# Side-chain replacements in a nanobody against the toxin RelE

The target is the addiction module toxin RelE from the Parcubacteria group.

Target sequence: MRRINLTARAQKFLHKLPPKHERQVVGKIASLADNPLPSDSKQLTGYALLRRADIGEYRIIYDTEKTTLFVILIGRRNDSDVYKELRRAM

Starting nanobody, numbered sequentially along the chain: QVQLQESGGGLVQPGGSLRLSCAASGSVKRYLFMGWYRQTPGNQRELVATIWSTGFVIYADSLKGRFTISRENAENTVYLQMNSLKPEDTAIYYCKYMGIRSPFDSTDYWGQGTQVTVSS

All structures and outcomes here are computed rather than measured, so each statement about binding is a prediction from a modeled interface.

## L32->I, M98->F and D108->T

Should L32->I, M98->F and D108->T be adopted, the target is predicted to be held more weakly. In the starting design, binder L32 rests on target I4 and V26, binder M98 lies against target E22 and V26, and binder D108 forms a salt bridge with target R23. Threonine cannot supply that charge, but the mutant has no reliable pose to show which replacement matters. The starting sequence remains the working design.

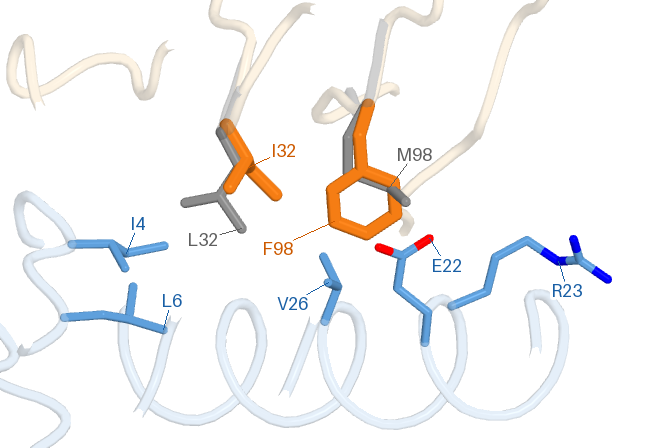
L32->I and M98->F are overlaid on the earlier pose near target I4, E22 and V26, with old side chains gray, new ones orange and target residues blue. These views use one predicted model apiece and draw its polar contacts as dashes; a bond that most other predictions lack is treated as absent in the text.

## F56->V

When F56->V is introduced, the modeled complex is tighter. This CDR2 phenylalanine touches A8 and Q11 on a target helix, and valine keeps just the Q11 contact. Binder W52 also loses its hydrogen bond to target Q11. A smaller side chain may sit more easily against the helix, although the contacts do not explain the gain. V56 joins the working design.

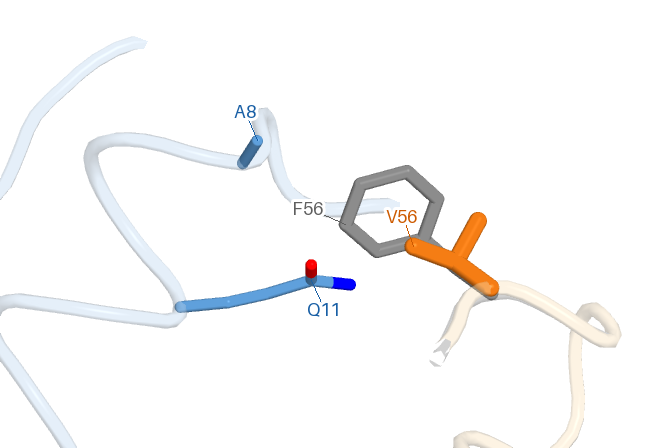
F56->V is shown beside target A8 and Q11.

## T50->L and S106->H

In silico, affinity with T50->L and S106->H falls far below that of the working design. Binder T50 hydrogen-bonds to target H15, while binder S106 touches target V26 and bonds to the backbone of target G27. Leucine lacks the hydroxyl, and histidine may be too bulky so near the helix. Both ideas are tentative, since the mutant cannot be placed with confidence.

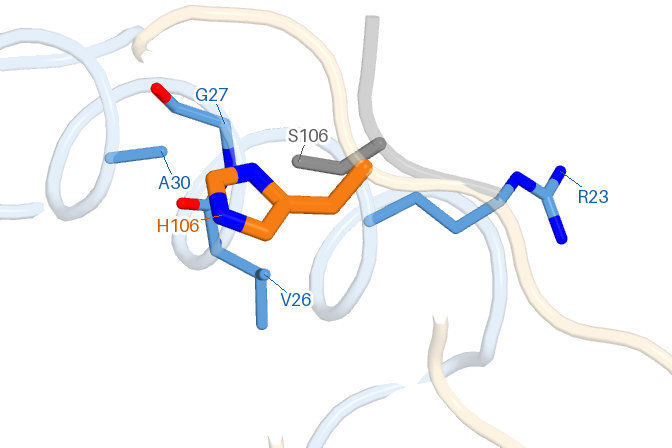
S106->H is overlaid on the earlier pose near target R23, V26, G27 and A30.

## F33->M and F104->Y

The predicted effect of F33->M with F104->Y on binding is strongly unfavorable. F33 in CDR1 leans on target H15, and F104 in CDR3 on target S31. Methionine may be a poor substitute for a flat ring against histidine, but no dependable pose emerges and the two effects cannot be separated.

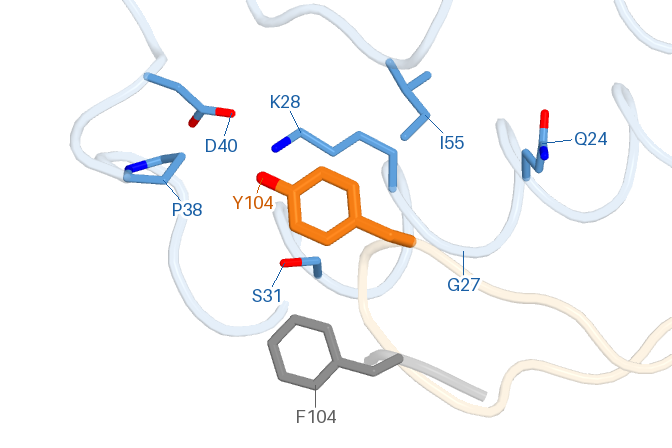
F104->Y is overlaid on the earlier pose near target G27, K28 and S31.

## R30->Q, I58->V and S106->P

Under R30->Q, I58->V and S106->P, predicted affinity goes up sharply. In CDR1, R30 only grazes target M1, whereas Q30 hydrogen-bonds to the backbone of target R2 and I4 and lies along target R3 and I4. An amide, being both donor and acceptor, suits exposed backbone around a strand.

Binder V58 keeps the contact with target H15 but gives up Q11 and K12. Binder P106 trades serine's hydrogen bond for packing against target G27, still touching V26. Elsewhere, binder K29 reaches target M1, and binder P103 gains a backbone hydrogen bond with target S31. The glutamine is an attractive explanation, but its share is not isolated. All three replacements enter the working design.

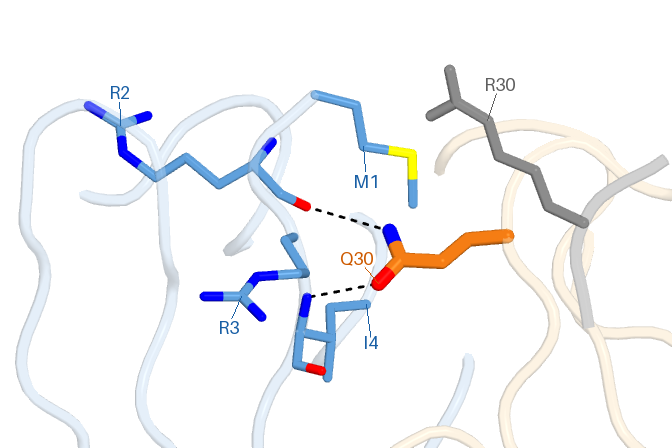
R30->Q is shown beside target M1, R2, R3 and I4.

## L32->F and P103->L

Should L32->F and P103->L be adopted, the expected hold on the target is much weaker. Binder F32 reaches beyond target I4 to V26 and A30, but its neighbor Q30 loses the bond to target R2. In CDR3, P103 touches target M1 and D34 and bonds to S31, while leucine finds no lasting contact. The larger ring's extra packing apparently cannot offset these losses.

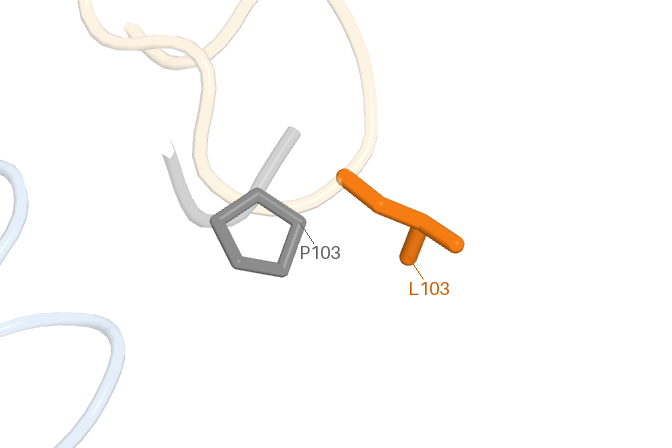
P103->L is shown with the old binder laid onto the new pose and no target residue close enough to draw.

## K96->N, P103->G and P106->R

When K96->N, P103->G and P106->R are introduced, the predicted complex is far weaker. Asparagine removes the charge that pairs binder K96 with target E22. Losing both prolines may also loosen CDR3, which they rest against target M1, D34, V26 and G27. With no trustworthy pose, this remains chemical inference.

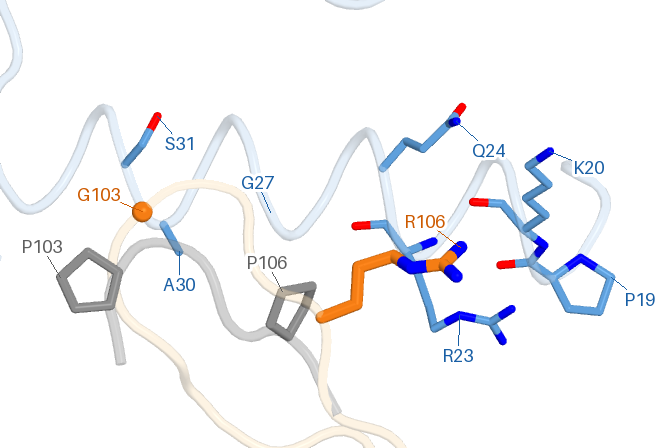
P106->R and P103->G are overlaid on the earlier pose near target R23, G27 and S31.

## S102->I and F104->Y

In silico, the mutant with S102->I and F104->Y declines steeply in affinity against the working design. Binder position 102 makes no persistent contact either way. Binder Y104 still touches target S31 and adds packing and a hydrogen bond with target D34. However, binder M98 and I100 both leave target V26, and binder P103 loses its backbone bond. The new polar contact may come at the cost of the loop's hydrophobic seating.

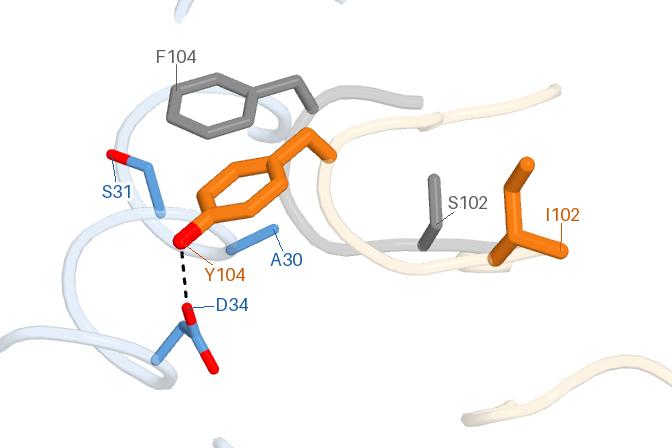
F104->Y and S102->I are shown with target A30, S31 and D34.

## L32->I

For L32->I alone, the computed effect on binding is strongly unfavorable. Leucine touches target I4, whereas isoleucine touches target V26 instead. Binder Q30 loses both backbone hydrogen bonds and its contact with target R3. Moving the branch nearer the main chain seems to unseat CDR1 from the target strand. Phenylalanine here also comes with a disturbed Q30, suggesting that shape matters beyond hydrophobicity.

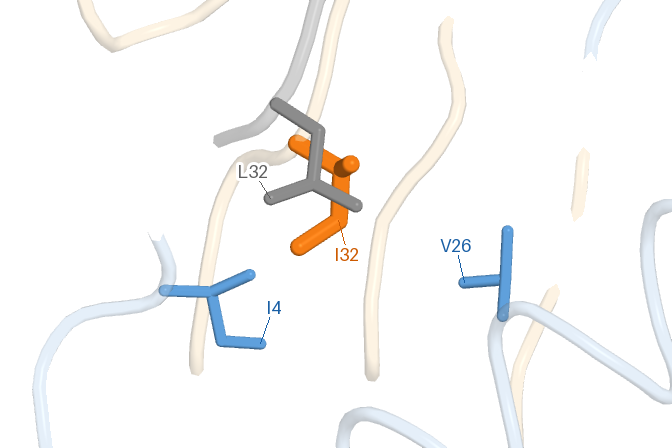
L32->I is shown with target I4 and V26.

## W52->T, P103->I and P106->D

Under W52->T, P103->I and P106->D, modeled affinity goes down a long way. In CDR2, W52 covers target L6, Q11, L14 and H15 and hydrogen-bonds to H15, while threonine reaches just L6 and Q11. Neither CDR3 replacement keeps a steady contact where the prolines had them. The pose shifts, and binder Q30 loses its bond to target R2, so the damage cannot be assigned to one loop.

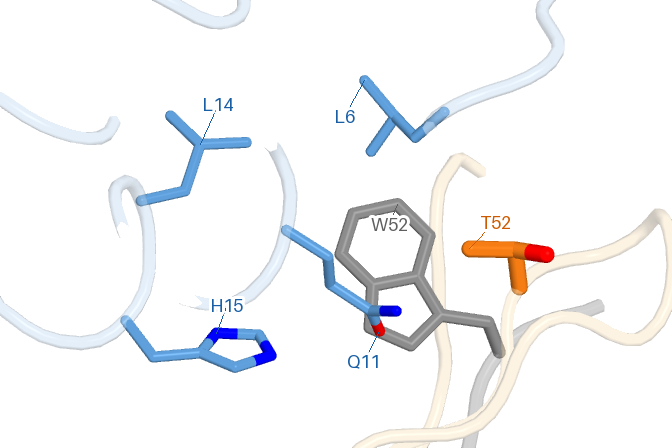
W52->T is shown with target L6, Q11, L14 and H15.

## L32->F, I100->P and D108->I

Should L32->F, I100->P and D108->I be adopted, the target is expected to be held far more weakly. Binder L32 touches target I4, binder I100 covers target M1, V26 and A30, and binder D108 pairs with target R23. Removing the aspartate should relieve repulsion from nearby target E22 but sacrifices the salt bridge, and proline may distort CDR3. The mutant's placement is too uncertain to check either idea.

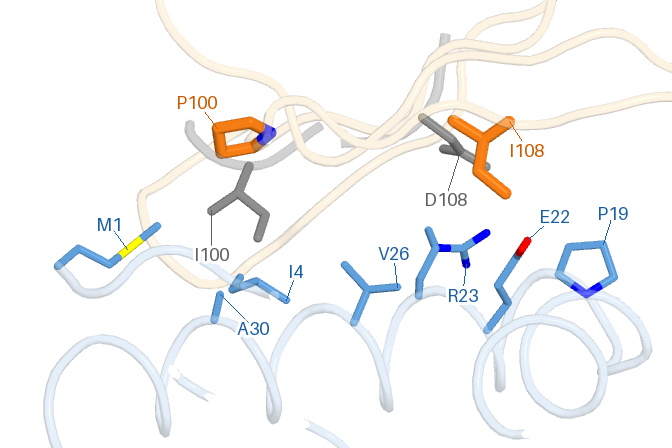
D108->I and I100->P are shown with target E22, R23, V26 and A30.

## F33->Y and W52->A

When F33->Y and W52->A are introduced, the computed complex is tighter. Binder Y33 keeps a ring against target H15 and adds a hydrogen bond to target E22. Binder A52 gives up the tryptophan's broad contact and merely brushes target Q11. Around it, binder T50 gains a hydrogen bond to target Q11, binder T54 meets target N5, and binder L32 regains target V26.

Removing the indole may let its neighbors settle closer, or tyrosine may simply outweigh its loss. Binder P103 also loses its backbone bond to target S31, so that bond appears dispensable. Both replacements pass into the working design.

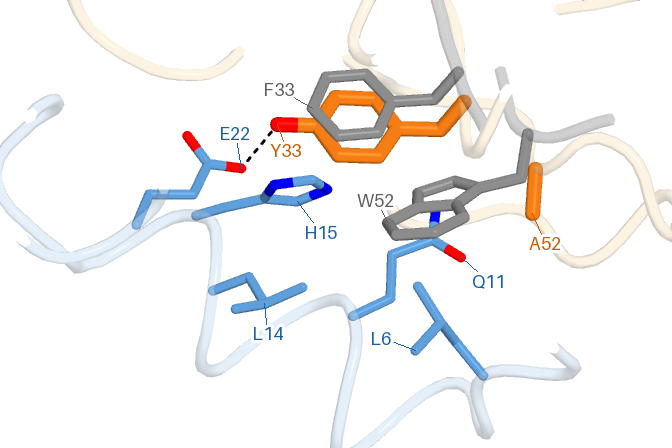
W52->A and F33->Y are shown with target L6, Q11, H15 and E22.

## K29->L and M98->L

In silico, affinity with K29->L and M98->L declines relative to the working design. Both leucines keep the old partners: target M1 for binder position 29, and target E22 and V26 for position 98. The local contacts therefore explain little. Binder F104, which now lies against target M1, A30 and D34 in the working design, loses those contacts, hinting at an indirect effect on CDR3.

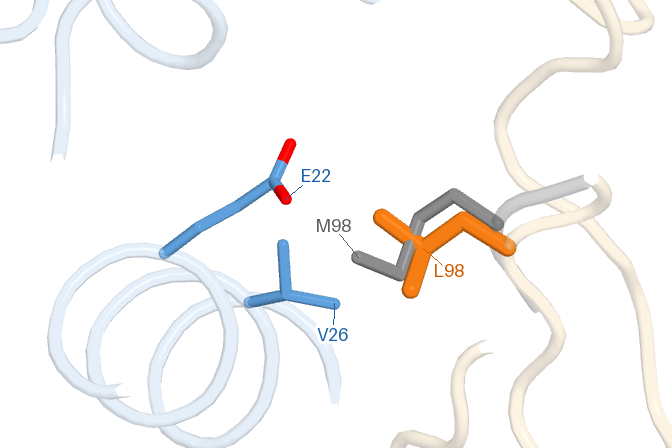
M98->L is shown beside target E22 and V26.

## Y33->I, I100->Y and F104->L

Together, Y33->I, I100->Y and F104->L have a strongly unfavorable effect on predicted binding. Binder I33 touches target L6 and H15 but cannot make the hydrogen bond to E22. Binder Y100 keeps target A30 while exchanging V26 for M1 and I4, and binder L104 loses the phenylalanine's contacts. Binder Q30 also lets go of target R2 and R3, perhaps because the new tyrosine crowds that region.

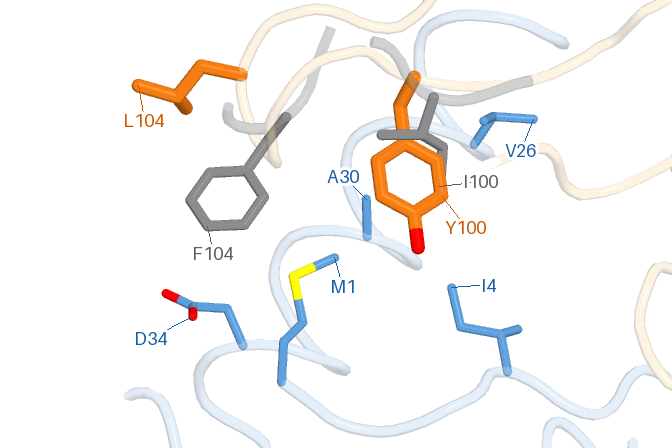
I100->Y and F104->L are shown with target M1, I4, V26, A30 and D34.

## T50->K, P106->Q and D108->Y

Under T50->K, P106->Q and D108->Y, expected affinity drops sharply. The replacements remove a hydroxyl bonded to target Q11 and H15, a proline fitted against target R23, V26 and G27, and the charge paired with target R23. Any of these could matter, and the model offers no convincing pose to distinguish them.

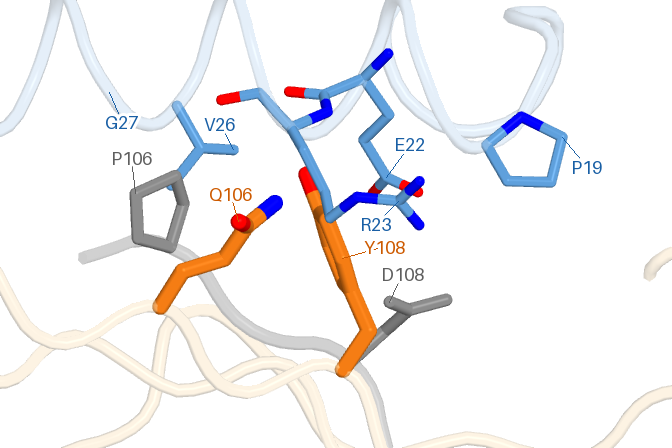
P106->Q and D108->Y are overlaid on the earlier pose near target E22, R23, V26 and G27.

## M98->L and R101->T

Should M98->L and R101->T be adopted, the predicted grip on the target is weaker. Binder L98 keeps target V26 but loses E22, and position 101 has no stable contact before or after. Binder D108 comes near the like charge of target E22, and binder Q30 loses its bond to target R2. Both mutants carrying L98 fare worse, which suggests that flexible methionine fits better, though neither tests it alone.

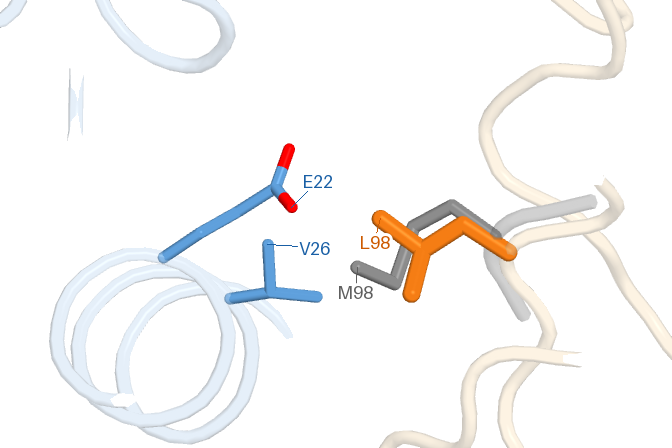
M98->L is shown with target E22 and V26.

## Q30->E, I51->M and K96->G

When Q30->E, I51->M and K96->G are introduced, the modeled complex is weaker. Binder E30 loses the glutamine's hold on target R2, R3 and I4, plausibly because a carboxylate cannot donate a hydrogen bond to a backbone carbonyl. Binder G96 forfeits the salt bridge to target E22, while position 51 only skims target Q11 in either form. Either polar loss could account for the decline.

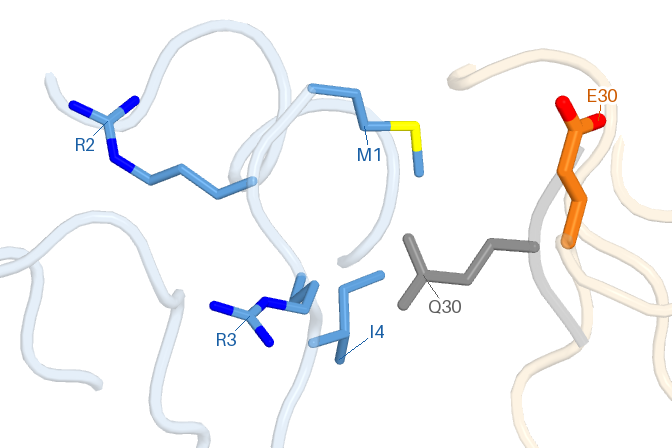
Q30->E is shown beside target M1, R2, R3 and I4.

## R30->Q, F33->Y, W52->A, F56->V, I58->V and S106->P together

The best design carries these six replacements. It is predicted to bind far better than the starting nanobody, and its interface is modeled with confidence.

Final sequence: QVQLQESGGGLVQPGGSLRLSCAASGSVKQYLYMGWYRQTPGNQRELVATIASTGVVVYADSLKGRFTISRENAENTVYLQMNSLKPEDTAIYYCKYMGIRSPFDPTDYWGQGTQVTVSS

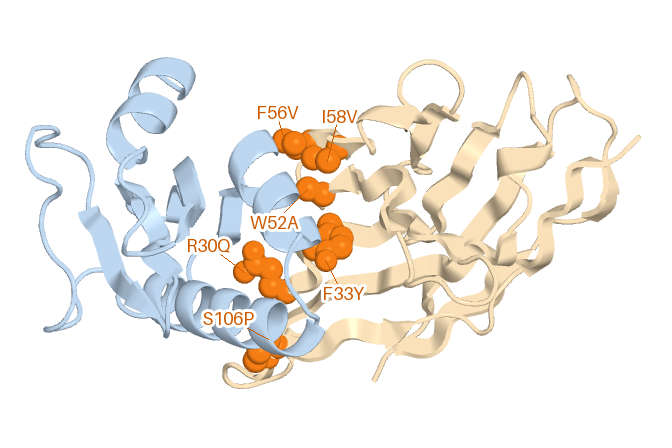
The whole final complex shows the target in pale blue and the binder in pale orange, with side chains that differ from the start as orange spheres.

In CDR1, the predictions favor an amide at position 30 for the backbone of target R2 and I4, leucine at 32 against target I4 and V26, and tyrosine at 33 spanning target H15 and E22. In CDR2 they favor compact side chains: a hydroxyl at 50 for target Q11 and H15, and valines at 56 and 58 along the same helix. Alanine serves at 52, at least alongside binder Y33.

In CDR3 they favor complementary charges, with K96 opposite target E22 and D108 opposite target R23. Nonpolar packing complements these, with binder M98, I100 and P106 around target V26, and binder F104 on target M1, A30 and D34.

The predictions argue against isoleucine at binder position 32 and, less directly, against removing those charges, replacing the CDR3 prolines or enlarging position 50, all tested only in combination. They also disfavor new contacts that come at the price of pulling binder Q30 off the target strand or CDR3 off target V26.